# Tuning a nanobody against GTP cyclohydrolase 1

The target is GTP cyclohydrolase 1 from Pseudomonadota: MATSTRSRRPTRAQAEDAVRVLLRWIGDDATRPGLRKTPARVVGSLDDWFSGYGVDPYEILGGSFQQVGHYRRLVTLRDIDFESHCEHHMAPMIGRIHLAYLPDRRLAGISKLVRVVEAYTRRLQVQERLTAEIARCINDVLEPRGVAVMVEAQHQCMTTRGVHRANVRMVTTEMLGVFQDDDRFRGEFLAAAGR

The starting binder is a 117-residue nanobody (VHH): QVQLQESGGGLVEAGGSLRLSCLGSGLTYRLSGIGWFRQAPGKEREFVASIELILGITNYADSVKGRFTISRDNAKNTVYLQMSSLKPEDTAVYYCAGDLNSRWSVWGQGTQVTVSS

The predicted pose of the binder on its target:
């Protein structure tokens, strides 16, 4: 059997020690009272922010109850707030996601769609990949007549490190099926997303 | 089920070239990326190259940059590793791996590459 190509996941204590190293790297004293609990708080925050790695989005949508033949209207979820982190510097990427699909045989509950979005956003990400992954998952599992996903977000690496432009929002879209092929569905989606 | 099968290994002289193929079958649309890894006798498996299948982003280990090229042919459901300027140090079993749900969790059986002096 081939051996794993990545090291074992470190213990929580090891993760906290790494935070202490980073605190000393930036020039502070990790032993001062104000920083005593910071390593534990940082590691705990990482658990929350990156909880998507433990989740398979395809399984979230799998087993959806199908309604066929009677519902042929656009299903739209808009203004799904999200927080993610850019894989380049682990900097926050914060914004909103809008999605729609035109059902064929399968309908998903609203909570399952939000959980799919969260599963992908709670990982290190690239915004273009995030957009495509959500669309592809919905398309593959629900087999709809089309899927549209729009992600709009601010990137902290542009506001605090690189370009220093706090008002810039990056917008990415992925459109499949009827949304790619038919201007009416694409227009309906963009209008619903406030465009 | 996603399955991966490597081919194209063999014996080659130093300075030569070889192209490895990674053929996917089954539910390959679930993969986010394909990577090549290698393992020499007595050593740990190491990363060689990868291609992200959504955006096409490629990554290479420093030891192979400029000599190896990863590419894909979606119509054939195949990812290639073109190896050039081969060195005896490149001798290893080469594995194709699939990135499923952000993990290298699908593996082929491996193909031997031997580079003679």

The site spans helices and loops of the target, mainly around residues 53–59 and 123–140. It mixes acidic groups (D56, E133, D140), arginines (R123, R129, R136) and aromatic rings (Y53, Y58), and the nanobody meets it with all three CDR loops. Numbering is sequential along each chain and follows no antibody scheme.

All structures and binding outcomes here are computational predictions, not measured values. Each trial makes substitutions in the parent sequence, meaning the best binder so far.

## Trial 1: L55D and N101L

In CDR2, L55 packs against the target's V126, E128 and R129. In CDR3, N101 rests on the target's D56 and hydrogen-bonds to R123 and the backbone of V55. The modeled complex suggests that L55D with N101L loosens binding relative to the parent sequence.

The variant has no reliable pose. Aspartate would put a negative charge near the target's E128, and leucine cannot make asparagine's side-chain hydrogen bonds, so either change could be responsible.

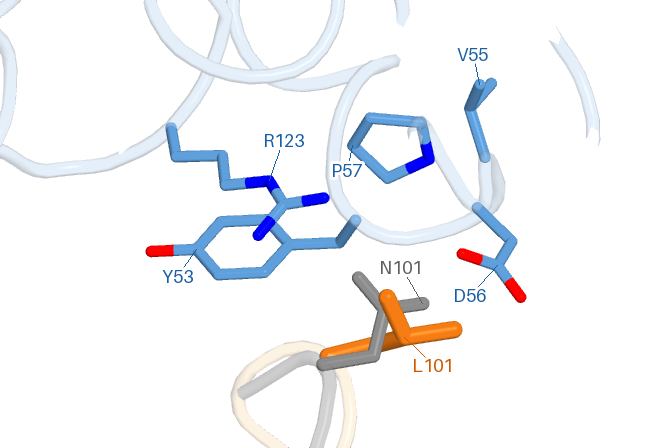
N101L beside the target's V55, D56 and R123, with the old side chain in gray, the new one in orange and target residues in blue. In every panel, a dashed line is a polar contact in that particular model; the text goes by what most predictions agree on, which may be fewer bonds.

## Trial 2: S102N

The binder's S102, in CDR3, lies against the target's Y53 and hydrogen-bonds to R123. Following S102N, the complex is predicted to be less stable.

The model cannot place this variant with confidence. Asparagine can also form hydrogen bonds, but its amide may sit at the wrong distance or angle to replace the serine hydroxyl.

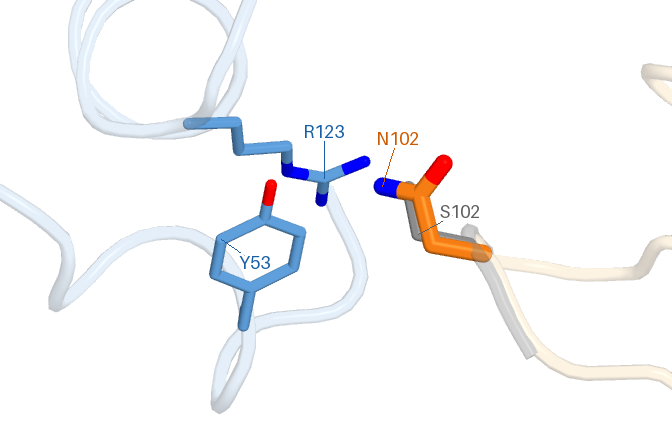
S102N with the target's Y53 and R123.

## Trial 3: L55F and R103K

L55F puts an aromatic ring where leucine meets the target's V126, E128 and R129, while R103K alters a CDR3 residue with no steady target contact. The variant is expected to engage the target less strongly than the parent sequence.

No dependable pose emerges. A rigid ring may fit poorly in leucine's place, although the lysine's share of the loss cannot be separated out.

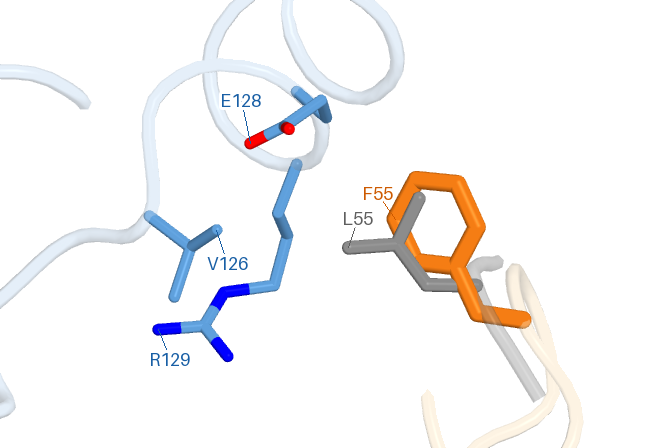
L55F with the target's V126, E128 and R129.

## Trial 4: I54L

I54, in CDR2, lies along a target helix, touching R129, A132, E133 and R136. Introduce I54L and you get essentially no shift in predicted binding.

Leucine keeps the contacts with E133 and R136 but gives up the others. A similarly sized hydrophobic group is apparently enough to cover the nonpolar stems of these charged side chains. The parent sequence keeps I54.

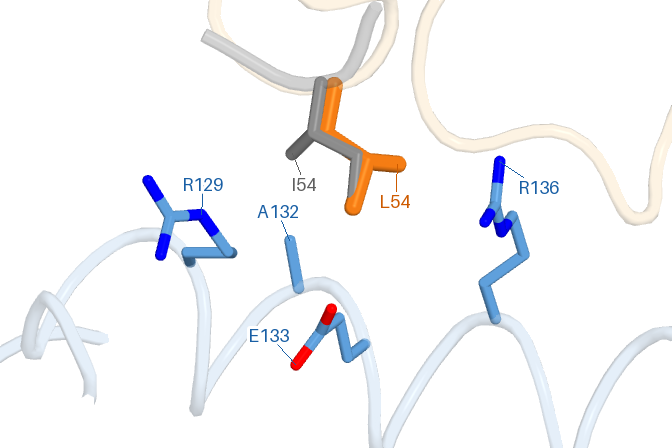
I54L with the target's R129, A132, E133 and R136.

## Trial 5: R30K

In CDR1, R30 forms a salt bridge with the target's D56 and packs against Y58. Comparing R30K with the parent sequence, the predicted advantage goes to the parent.

The variant's placement is uncertain. Since lysine keeps the charge, the likely loss is arginine's reach and flat guanidinium group, which suits both pairing with a carboxylate and lying against a ring.

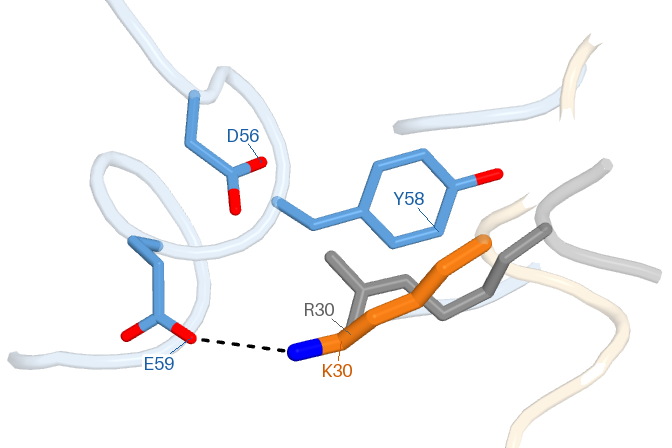
R30K with the target's D56, Y58 and E59.

## Trial 6: S102R

S102R puts a long, positive side chain in place of the serine that touches the target's Y53 and R123. Carrying it, the binder is predicted to attach more firmly.

R102 packs against the target's Y53 and R123, hydrogen-bonds to the backbone of L124 and forms a salt bridge with E133. These gains seem to outweigh the nearby positive charges of R123 and R129. Arginine probably reaches partners that serine and asparagine are too short to find. S102R joins the parent sequence.

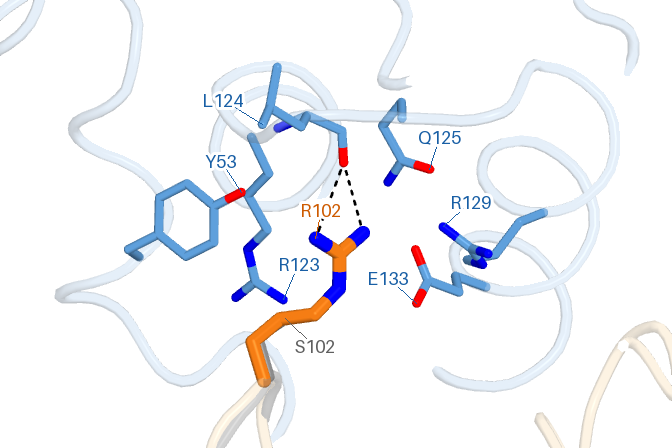
S102R with the target's Y53, R123, L124, R129 and E133.

## Trial 7: R102G and R103W

R102G removes the side chain spanning the target's Y53, R123, L124 and E133. R103W replaces an arginine that now sits near the like charge of the target's R6. The model suggests that the pair loosens binding sharply.

No convincing pose remains. Glycine forfeits the arginine's contacts and may make CDR3 floppier, but this trial alone cannot distinguish that from an effect of the bulky tryptophan.

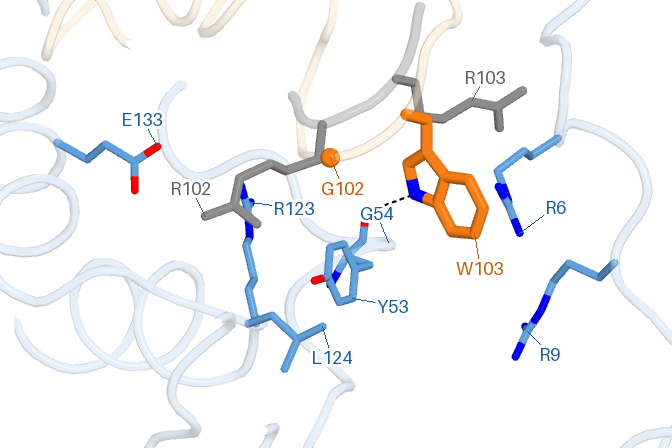
R102G and R103W with the target's R6, Y53, R123, L124 and E133.

## Trial 8: L53F

The binder's L53 is in CDR2 and makes no lasting contact with the target. Following L53F, the modeled complex is more stable.

Phenylalanine makes no lasting contact either, so the contacts do not explain the gain. An effect on the shape of CDR2 is possible, but only a guess. L53F is carried forward.

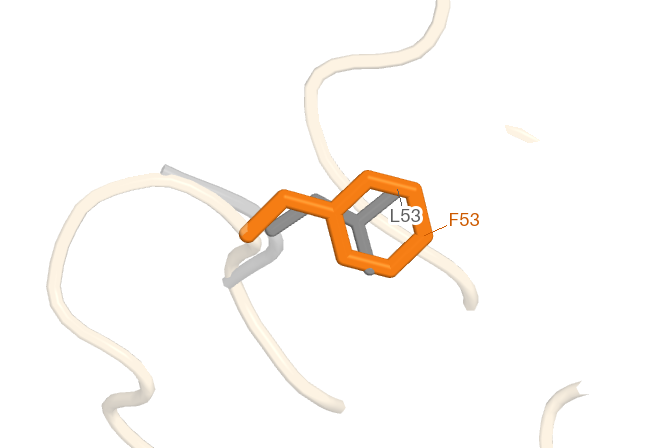
L53F, with no target residue close enough to be drawn.

## Trial 9: Y29S and N101A

In CDR1, Y29 packs against the target's D140, and its backbone hydrogen-bonds to R136. N101 still contacts the target's V55, D56 and R123. The variant with Y29S and N101A is predicted to engage the target less strongly than the parent sequence.

S29 gains a hydrogen bond to D140, but A101 only grazes R123 and the pose shifts. The binder also loses the L31 backbone bond to R136, the packing of I54 on E133 and that of R102 on R123. Shrinking both side chains probably unseats the binder, though neither can be blamed individually.

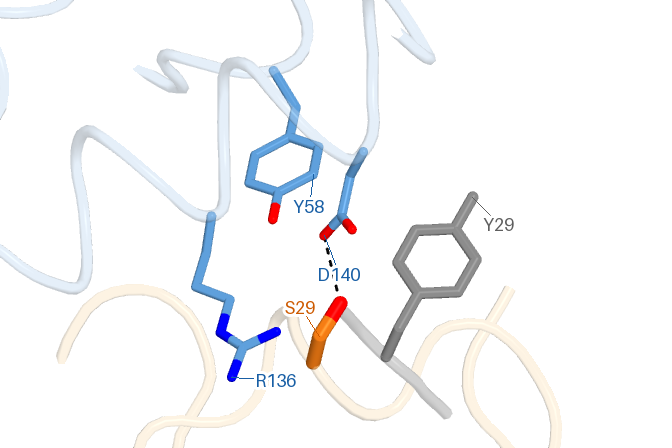
Y29S with the target's Y58, R136 and D140.

## Trial 10: R102G and R103W with F53 present

This pair now goes into the parent sequence containing F53. Here R102 contacts the target's Y53, R123 and L124 backbone, while R103 has no steady partner. Make both substitutions and you get a steep decline in predicted binding.

Again the model finds no trustworthy pose. Whatever F53 contributes, it evidently cannot make up for this change to CDR3.

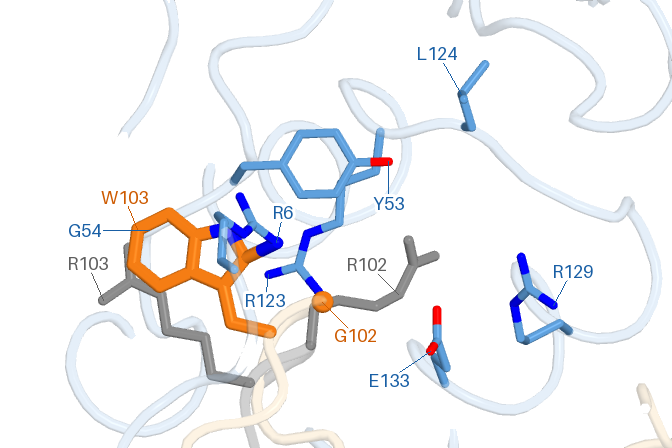
R102G and R103W with the target's R6, Y53, R123, L124 and R129.

## Trial 11: E52K and I54S

Both positions are in CDR2, where E52 just brushes the target's R129 and I54 packs against R129, E133 and R136. Between this variant and the parent sequence, the prediction favors the parent by a wide margin.

The variant has no well-defined placement. Lysine would bring a positive charge toward R129, and serine would remove the hydrophobic cover that both isoleucine and leucine provide. Either or both could explain the drop.

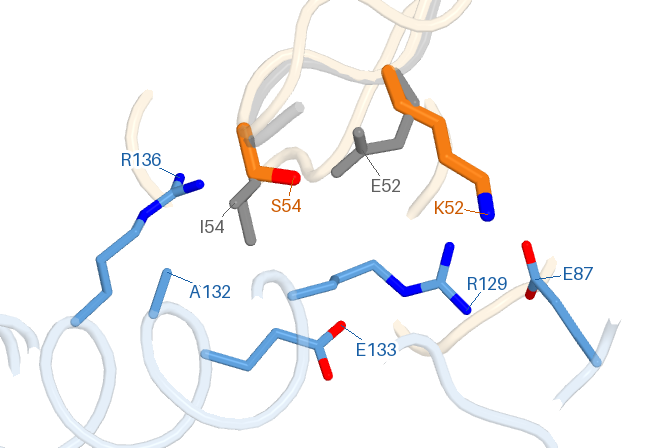
I54S and E52K laid onto the parent's pose, with the target's R129, A132, E133 and R136.

## Trial 12: L31F

L31, in CDR1, hydrogen-bonds to the target's R136 through its backbone. With L31F, the binder is expected to attach less firmly.

F31 makes only marginal contact with R136, and the binder's R102 stops packing on R123. Phenylalanine has the same backbone atoms as leucine, so the ring presumably nudges the loop out of position. Even a backbone contact can depend on the side chain.

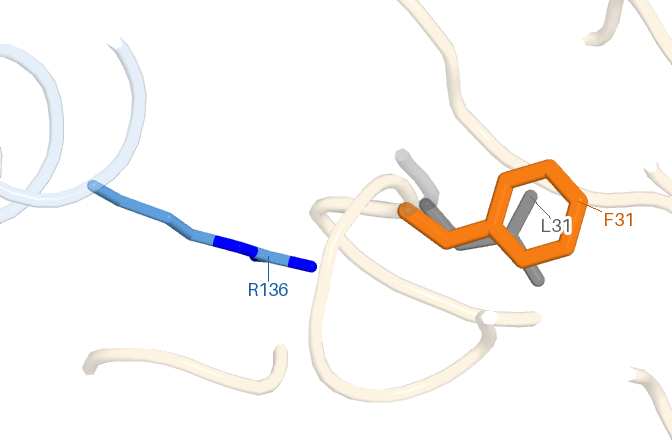
L31F with the target's R136.

## Trial 13: R103W

This time R103, which has no steady target contact, changes while R102 stays. The modeled complex suggests that R103W leaves binding about the same.

W103 packs against the target's T5 and R6, while the binder's N101 loses its packing on D56, so gain and loss may cancel. Because tryptophan alone is tolerated, R102G becomes the likely main cause of the drops in trials 7 and 10. The parent sequence keeps R103.

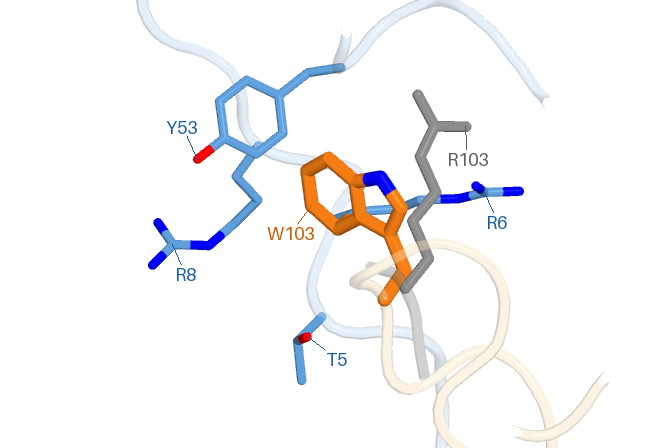
R103W with the target's T5, R6, R8 and Y53.

## Trial 14: I34T and E52D

I34, in CDR1, has no persistent target contact, and E52 only skims the target's R129. Following I34T and E52D, the complex is predicted to be more stable.

D52 forms a salt bridge with R129, while T34 makes no steady contact. The gain comes despite the binder's L55 leaving V126 and R102 leaving Y53. The shorter acid plausibly holds its carboxylate in a better position, but an indirect contribution from T34 cannot be excluded. Both substitutions are carried forward.

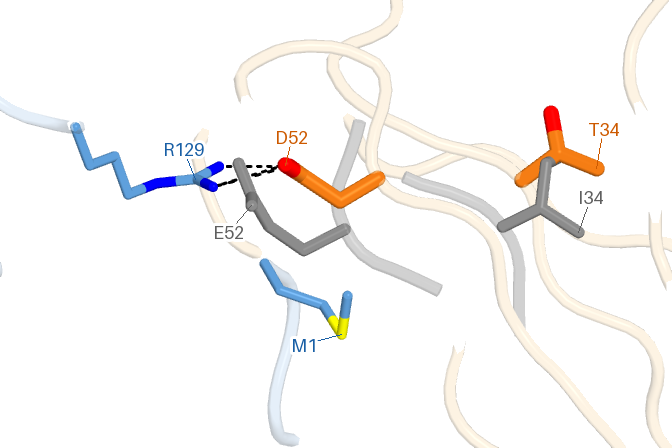
E52D and I34T with the target's M1 and R129.

## Trial 15: N101T

The binder's N101 hydrogen-bonds to the target's V55 backbone and R123, and rests against D56. The N101T variant is predicted to engage the target far less strongly than the parent sequence.

T101 keeps only the packing on D56, and the neighboring R102 loses its packing on R123. Asparagine's amide can donate to a backbone carbonyl while accepting from an arginine, and threonine is probably too short to bridge them. The declines in the variants containing leucine or alanine here fit the same picture.

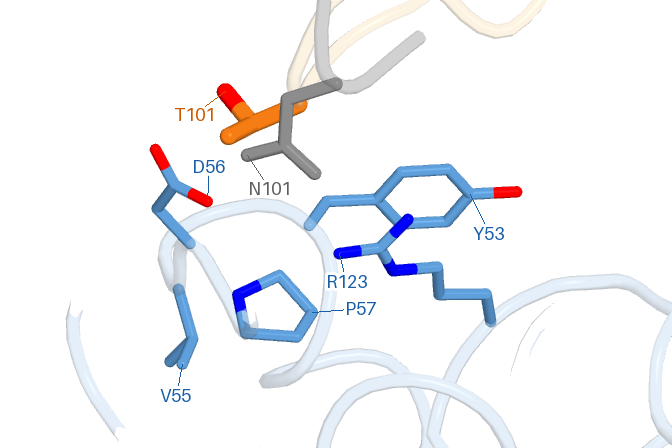
N101T with the target's V55, D56 and R123.

## The resulting design

The best design overall comes from trial 14 and carries I34T, E52D, L53F and S102R: QVQLQESGGGLVEAGGSLRLSCLGSGLTYRLSGTGWFRQAPGKEREFVASIDFILGITNYADSVKGRFTISRDNAKNTVYLQMSSLKPEDTAVYYCAGDLNRRWSVWGQGTQVTVSS

Its predicted binding is far better than that of the starting nanobody, although the modeled interface is only moderately confident. In this complex the binder's R30 forms salt bridges with both D56 and E59, and Y29 packs against Y58 and D140. The binder's framework residue F37 and CDR3 residue W104 touch the target's N-terminus at T5 and A2, respectively.

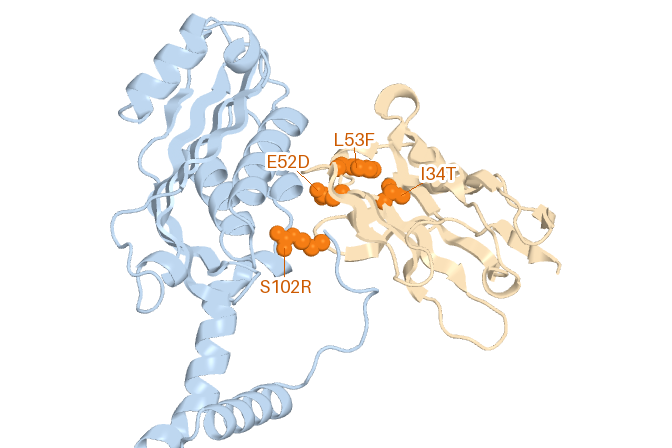
The whole final complex, with the target in pale blue, the binder in pale orange and the side chains that differ from the start as orange spheres.

## What this target wants from a binder

The predictions favor precisely placed polar groups. The clearest cases are arginine at binder position 30 for the target's D56, E59 and Y58, asparagine at 101 to bridge V55 and R123, and arginine at 102 to reach L124 and E133. Aspartate at 52, facing the target's R129, is also favored, though it is tested only together with T34.

Around these, the models prefer medium aliphatic side chains: isoleucine or leucine at 54, and leucine at 31 and 55. Y29 is worth retaining, and F53 helps for reasons the contacts do not reveal. Position 103 accepts either arginine or tryptophan.

The predictions argue against lysine at 30, phenylalanine at 31, threonine at 101, and asparagine or glycine at 102. On the weaker evidence of paired substitutions, they also discourage serine at 29 or 54, lysine at 52, aspartate or phenylalanine at 55, and leucine or alanine at 101.